The starting design was a 69-residue minibinder that sat with its third strand paired to a strand of the target, a phytanoyl-CoA dioxygenase family protein from Alphaproteobacteria.

Starting binder: MSIRELIESALELAAGKRVAKLEVESEDRTVHIDFSEDSEAADAKIDELIRMLASGDVDSLYRFRPVRS

Target: MQFSRDGATSHQKNWGAFFVAFPSAHEWNVPCQGWHIDANYTSSLWPTCGVKTFALLGDVVPRGGGTQILNGSHRLVHRWFQTHPPPAGAKSSDMRQLLQSHPYIGDLHRAGEPEKRVARFIHRAEEVDGIPLQVIEMTGAAGDVFVLHPLVLHVAAPNKATEPRFLLSGGITTDLWGWGP

Predicted starting complex, target first:
Amino acid sequence: MQFSRDGATSHQKNWGAFFVAFPSAHEWNVPCQGWHIDANYTSSLWPTCGVKTFALLGDVVPRGGGTQILNGSHRLVHRWFQTHPPPAGAKSSDMRQLLQSHPYIGDLHRAGEPEKRVARFIHRAEEVDGIPLQVIEMTGAAGDVFVLHPLVLHVAAPNKATEPRFLLSGGITTDLWGWGP
Amino acid sequence: MSIRELIESALELAAGKRVAKLEVESEDRTVHIDFSEDSEAADAKIDELIRMLASGDVDSLYRFRPVRS
Repeated sequence: MQFSRDGATSHQKNWGAFFVAFPSAHEWNVPCQGWHIDANYTSSLWPTCGVKTFALLGDVVPRGGGTQILNGSHRLVHRWFQTHPPPAGAKSSDMRQLLQSHPYIGDLHRAGEPEKRVARFIHRAEEVDGIPLQVIEMTGAAGDVFVLHPLVLHVAAPNKATEPRFLLSGGITTDLWGWGP
Repeated sequence: MSIRELIESALELAAGKRVAKLEVESEDRTVHIDFSEDSEAADAKIDELIRMLASGDVDSLYRFRPVRS
């Protein structure tokens, strides 16, 4: 069993990596660090050539360490990179900097009072260039599998529950590649 | 590996059970998928949902939940 920080830190050729998030003393918040996509952007990721997966290996209650995702962000990321293409040879750090230059994503990375960040990002949907954006928490029951577009921004969040959170994080290439509409 | 096989593998790790039925939740609806009578039709429905997700024009995610009996 592997113990590490939460998040999608492993994209092995297998379908996933096992993560445990222990109860934390930190205040629950919308994190201002760690928001990421697991793949480098290329034009072949639109439409996507794979999916991101999270499997809940135990129940995940609200504020219980569930991964936070930015709902709608796959459309925002695609549009941003179409108008702000990464330079040839861009590294993961360059991609993150380019994403953070977007005003909304930049605001997401700016530290602030947890209550105000929760009110803005979780309790309210905000429309940006016609795209509704809202942070949601992946909660549910053991056996639930979340399947995400690979350009969806996500981040590990504190576990304020009393039990550890168990998560299998992965990604797969779908055999649906190349099938047109 | 198909999306169905991924889901079944994750459920085996989480609950140790084979899956007969799934509830698939999106932002605005819930779809039920039943493998017990026509598994090919069920697989095709999953592939359709994943293709819609992959287009990027709709939901950010789907939640695939096994239905308990």

Binder Tyr62 and Phe64 made backbone hydrogen bonds with target Val147 and Val145. The loop before the binder's third strand met target Asn71 and His74, while the binder's two helices leaned on a largely nonpolar surface that included target Leu148, Ile172 and Leu176. All structures and effects on binding described here were computed, not measured.

Round 1 tried R63L, which was predicted to destabilize the complex greatly. Binder Arg63, in the third strand, had rested against target Asp144 and Phe146; with leucine, the binder could not be placed reliably. Arginine probably suited this spot by offering both a long chain for the aromatic ring and a positive charge near the acid.

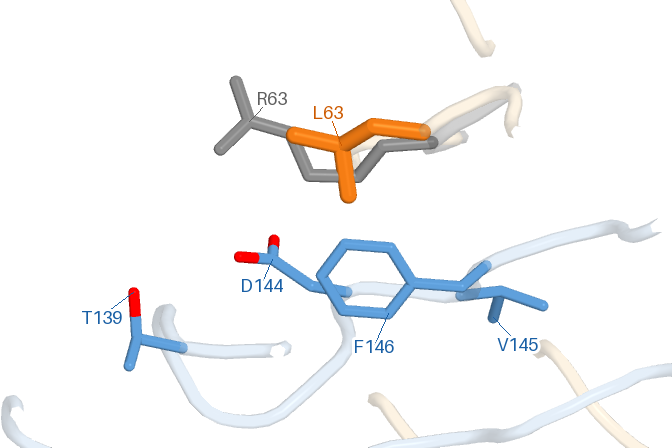
R63L beside target Asp144 and Phe146, with the old side chain in gray, the new one in orange and target residues in blue. Dashes in these pictures mark polar contacts in a single prediction; some don't hold up in repeat predictions, and the text doesn't count them.

Round 2 combined I50V and L61F, and the modelled interaction got weaker. In the second helix, the shorter valine lost isoleucine's contact with target Leu176. In the third strand, phenylalanine kept leucine's contacts with target Ile69 and Leu148 and added Phe146. The binder also shifted, and neither substitution could be blamed alone.

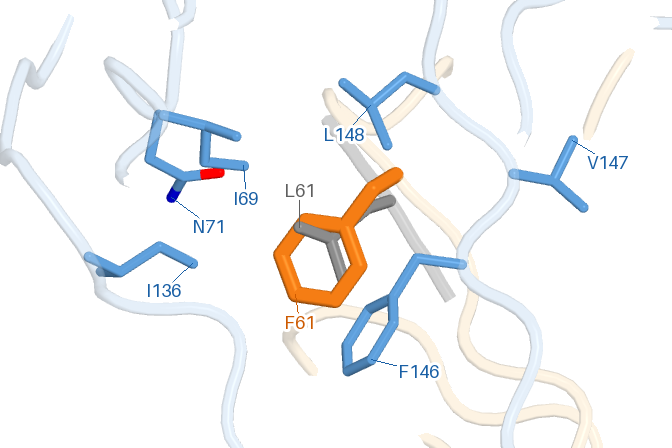
L61F among target Ile69, Phe146 and Leu148.

In round 3, L11A with Y62A made the modelled interaction much weaker, leaving no dependable binding arrangement. Binder Leu11, in the first helix, had only grazed target Gly143, and binder Tyr62 had bonded to target Val147 through its backbone, as alanine also could. These contacts did not explain the loss; the side chains may have supported the binder's own fold.

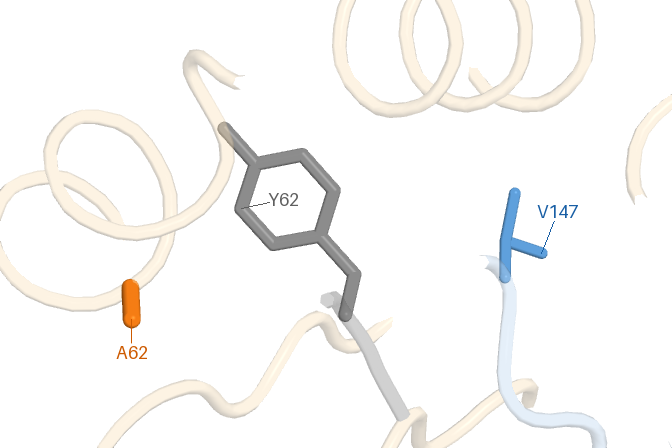
Y62A overlaid on the earlier design's pose, next to target Val147.

Round 4 introduced S60W and L61W, a pair predicted to destabilize the complex severely. Binder Ser60, in the loop, had hydrogen-bonded to target Asn71, His74 and the backbone of Gly72, while binder Leu61 lay against target Ile69 and Leu148. No convincing complex emerged, perhaps because adjacent tryptophans were too bulky for this site.

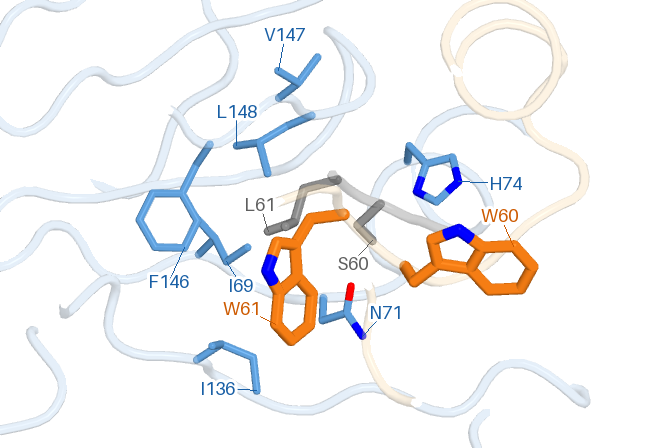
S60W and L61W near target Ile69, Asn71, His74 and Leu148.

E27I, in round 5, weakened the modelled interaction. Binder Glu27 had reached from a loop to hydrogen-bond with target Asn71, whereas isoleucine could only rest against it. Contacts also rearranged elsewhere, including loss of the backbone bond from binder Val58 to target His74. A polar partner appeared to suit the asparagine better.

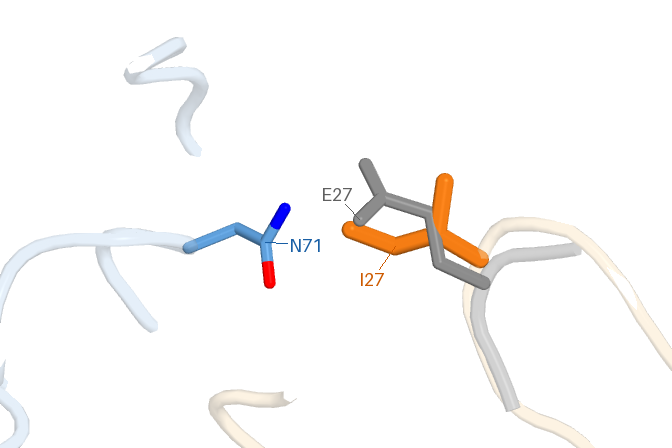
E27I next to target Asn71.

Round 6 paired L6F with R65N and was predicted to destabilize the complex sharply. Binder Leu6, in the first helix, had touched target Thr53 and Ile172, and binder Arg65, in the third strand, had formed a salt bridge with target Asp144. The variant's position was uncertain. Crowding by the ring, loss of the charge, or both could have been responsible.

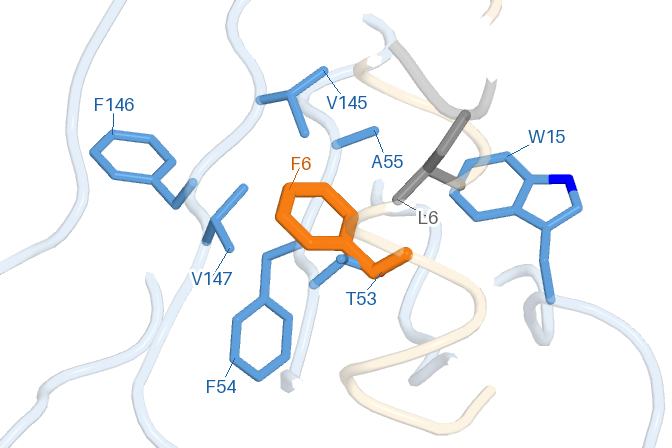
L6F overlaid on the earlier design's pose, near target Thr53, Ala55 and Val145.

Round 7 brought I7L and D57K, which together were predicted to stabilize the complex. In the first helix, leucine reached target Ile172 where isoleucine had made no lasting contact. In the loop, aspartate had brushed target Trp46, and lysine brushed target Arg75 instead. Added nonpolar packing was a plausible cause, although the substitutions were not tested apart. Both were carried forward into the working design.

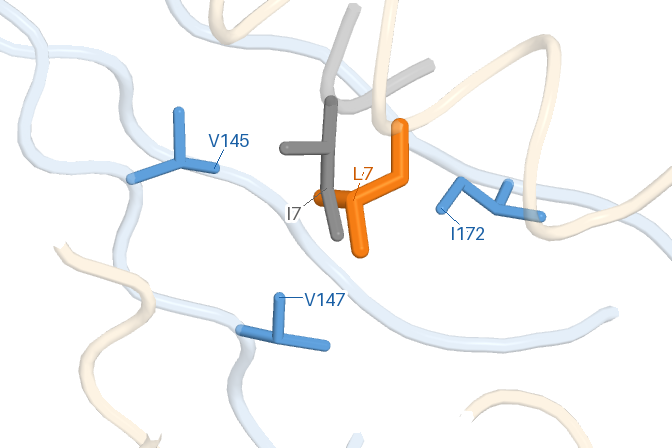
I7L with target Val145, Val147 and Ile172.

With F64I in round 8, the modelled interaction got weaker than the working design's. Isoleucine preserved this strand position's backbone bond to target Val145 and its packing against target Val145 and Val147. However, binder Arg65 lost its salt bridge to target Asp144, while binder Arg63 gained one. The smaller side chain may have covered the valines less fully than the ring.

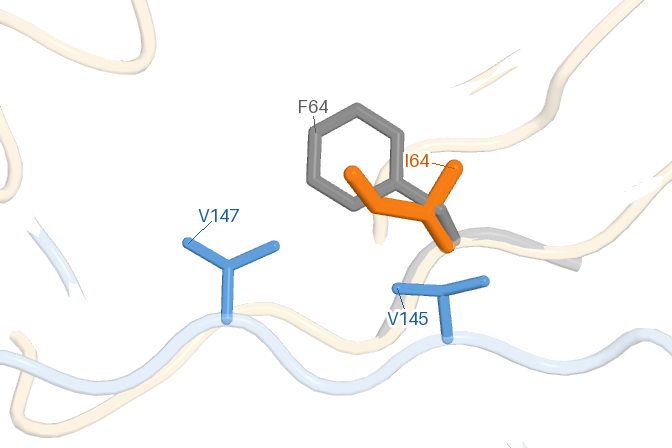
F64I against target Val145 and Val147.

Round 9 tested I50F and left the modelled interaction essentially unchanged. Binder Ile50 had been touching target Trp177; phenylalanine kept that contact and extended to target Val51, Val147 and Ile172. There seemed to be room for a ring here, but broader contact brought no predicted benefit, and the working design kept isoleucine.

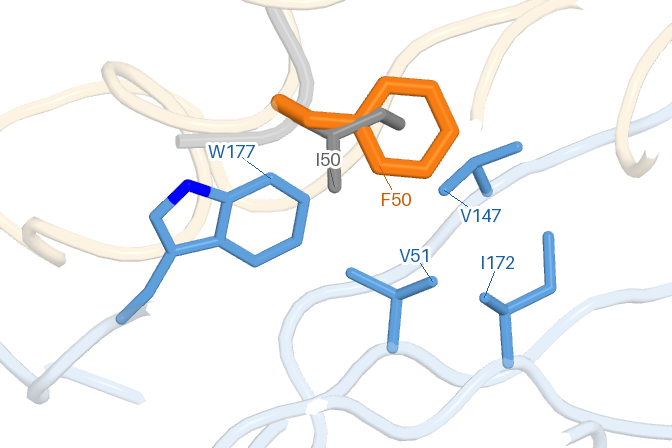
I50F among target Val51, Val147, Ile172 and Trp177.

L53N and Y62W, in round 10, were predicted to destabilize the complex. Binder Leu53, in the second helix, had nestled against target Val147, Leu148 and His149. Asparagine touched target Val51 and Val147 and bonded to the His149 backbone, but lost Leu148, and binder Ser60 lost its own backbone bond to that histidine. Tryptophan maintained the strand pairing. The new polar bond may not have repaid these losses.

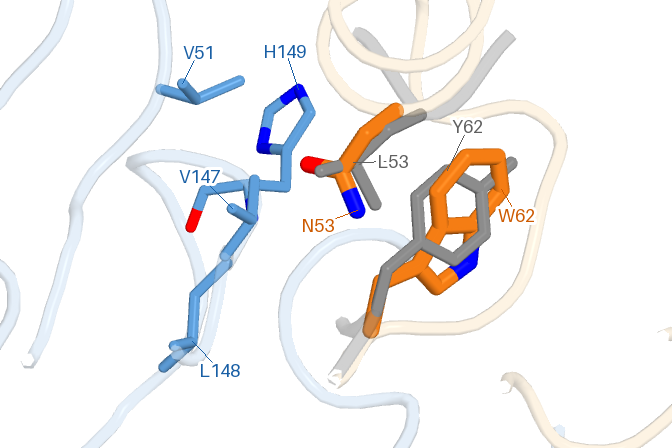
L53N and Y62W with target Val51, Val147, Leu148 and His149.

In round 11, S60D made the modelled interaction far weaker, and no trustworthy placement was found. The serine had sat within the hydrogen-bond network of target Asn71, Gly72, His74 and His149. Aspartate is larger and charged, and its side chain normally cannot donate a hydrogen bond, so the site seemed to need serine's small hydroxyl, consistent with round 4.

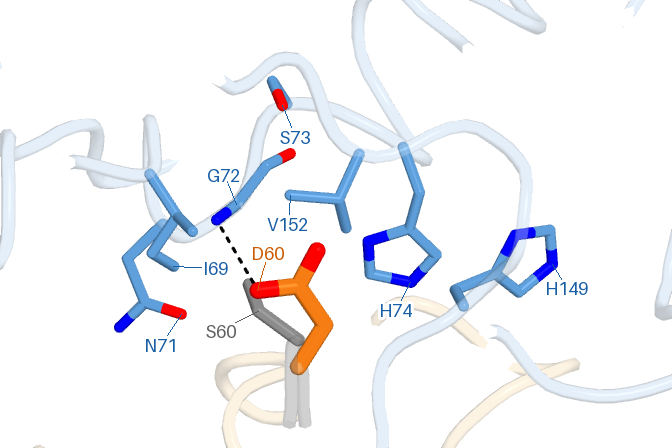
S60D surrounded by target Asn71, Gly72, His74 and His149.

Round 12 joined S9T to L53M and was predicted to destabilize the complex greatly. Binder Ser9, in the first helix, had contacted target Trp15, and binder Leu53 had lain along target Val147 to His149. Both substitutions were chemically mild, yet the binder no longer docked convincingly. The earlier contacts offered no clear explanation.

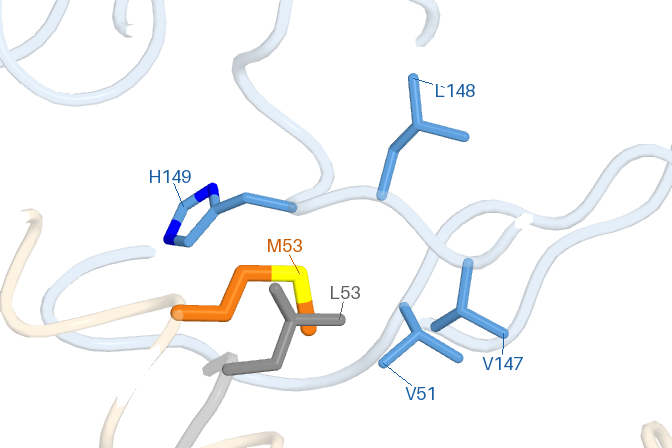
L53M near target Val51, Val147, Leu148 and His149.

After L6K and A14L in round 13, the modelled interaction became much weaker, with no credible bound structure. These first-helix positions had contacted target Ile172 and Gly143, respectively. Lysine may have brought a charge too close to a nonpolar surface, or leucine may have overfilled the space that alanine occupied.

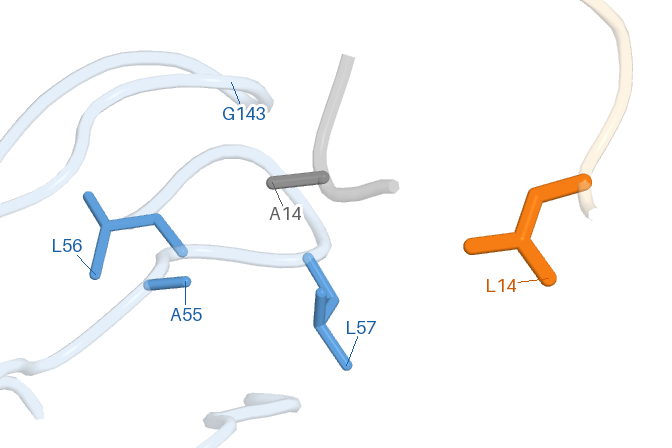
A14L overlaid on the earlier design's pose, beside target Ala55, Leu57 and Gly143.

Round 14 tried A10I, and the modelled interaction got stronger. Binder Ala10, also in the first helix, had scarcely reached target Trp15 and Val145, whereas isoleucine settled against Val145. The larger nonpolar side chain probably filled a gap between the binder's helix and the target's strand. A10I joined the working design.

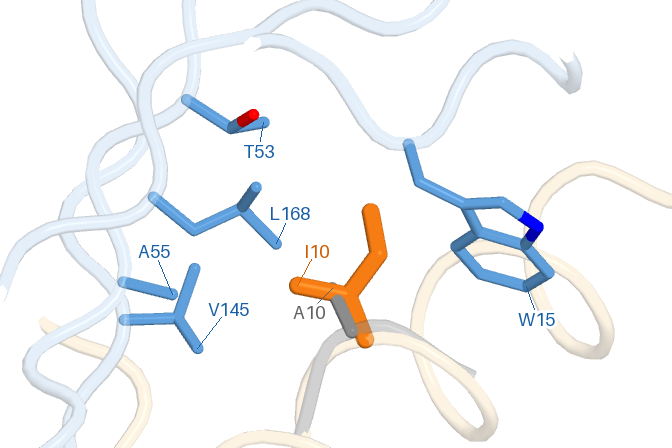
A10I with target Trp15, Thr53 and Val145.

In round 15, L53D with P66L was predicted to destabilize the complex severely. Binder Leu53 had contacted target Val51 and Val147 to His149, and binder Pro66, in the third strand, had met target Gly143. Neither replacement held a consistent contact. The binder moved, and its Ile3 and Leu7 left target Ile172. A charge facing nonpolar residues was a likely cost, though the proline change could also have mattered.

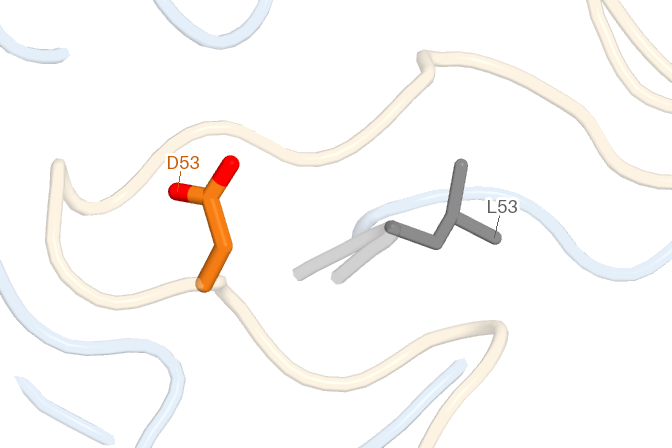
L53D with the old binder overlaid on the new pose and no target residue near enough to draw.

S9R and R63G, in round 16, weakened the modelled interaction greatly and left the binder's placement unresolved. Binder Ser9 had only skimmed target Trp15, while binder Arg63 had leaned on target Phe146. Glycine removes that side chain and tends to loosen strands. The result agreed with round 1, although the new helix arginine might have contributed.

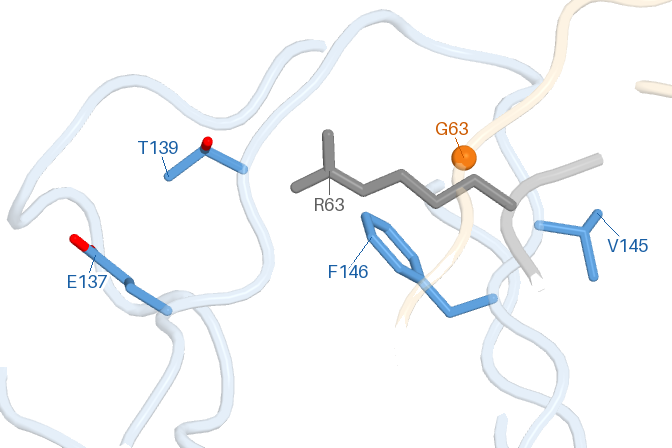
R63G near target Glu137, Thr139 and Phe146.

Round 17 combined L6Q and L61F, which were predicted to stabilize the complex. Glutamine retained leucine's contact with target Ile172, and also touched target Thr173 and hydrogen-bonded to its backbone. Binder Phe61 met target Ile69, Phe146 and Leu148, as leucine had by then. A neutral amide able to pack and bond may have helped, but neither substitution was isolated, and L61F had also appeared in the unfavorable pair of round 2. Both were kept.

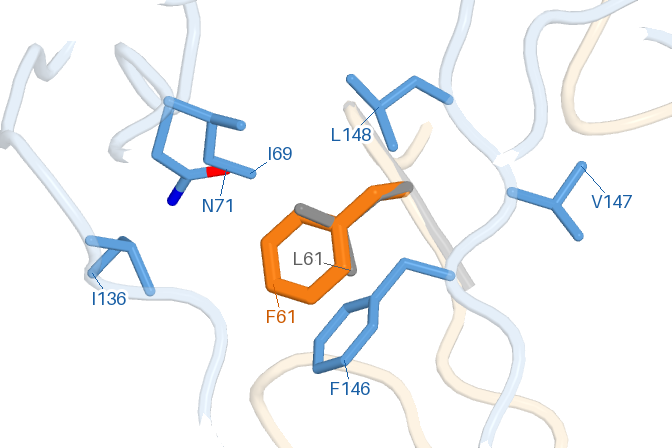
L61F beside target Ile69, Phe146 and Leu148.

The best design overall carried L6Q, I7L, A10I, D57K and L61F, and its modelled interaction was far stronger than the starting design's, with a confidently predicted interface.

Final binder: MSIREQLESILELAAGKRVAKLEVESEDRTVHIDFSEDSEAADAKIDELIRMLASGKVDSFYRFRPVRS

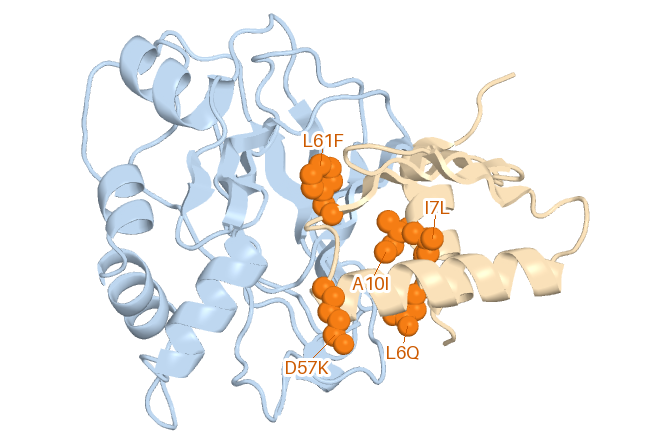
The whole final complex, with the target in pale blue, the binder in pale orange and side chains that differ from the start as orange spheres.

Against this target, the predictions favored a binder strand paired through positions 62 and 64 with target Val147 and Val145. Along it, they favored leucine or phenylalanine at 61, arginine at 63 beside target Asp144 and Phe146, and phenylalanine over isoleucine at 64. The preceding loop was best served by serine at 60, bonding to target Asn71 and His74. In the binder's helices, isoleucine at 10 helped on its own, and the best design had leucine at 53 against target Val147 and Leu148, with glutamine at 6 and leucine at 7 against target Ile172. Binder position 50 accepted isoleucine or phenylalanine.

The predictions argued against aspartate at binder position 60, leucine at 63 and isoleucine at 27. On the less certain evidence of paired substitutions, they also discouraged tryptophans at 60 and 61, phenylalanine or lysine at 6, and replacing binder Leu53, Tyr62 or Arg65.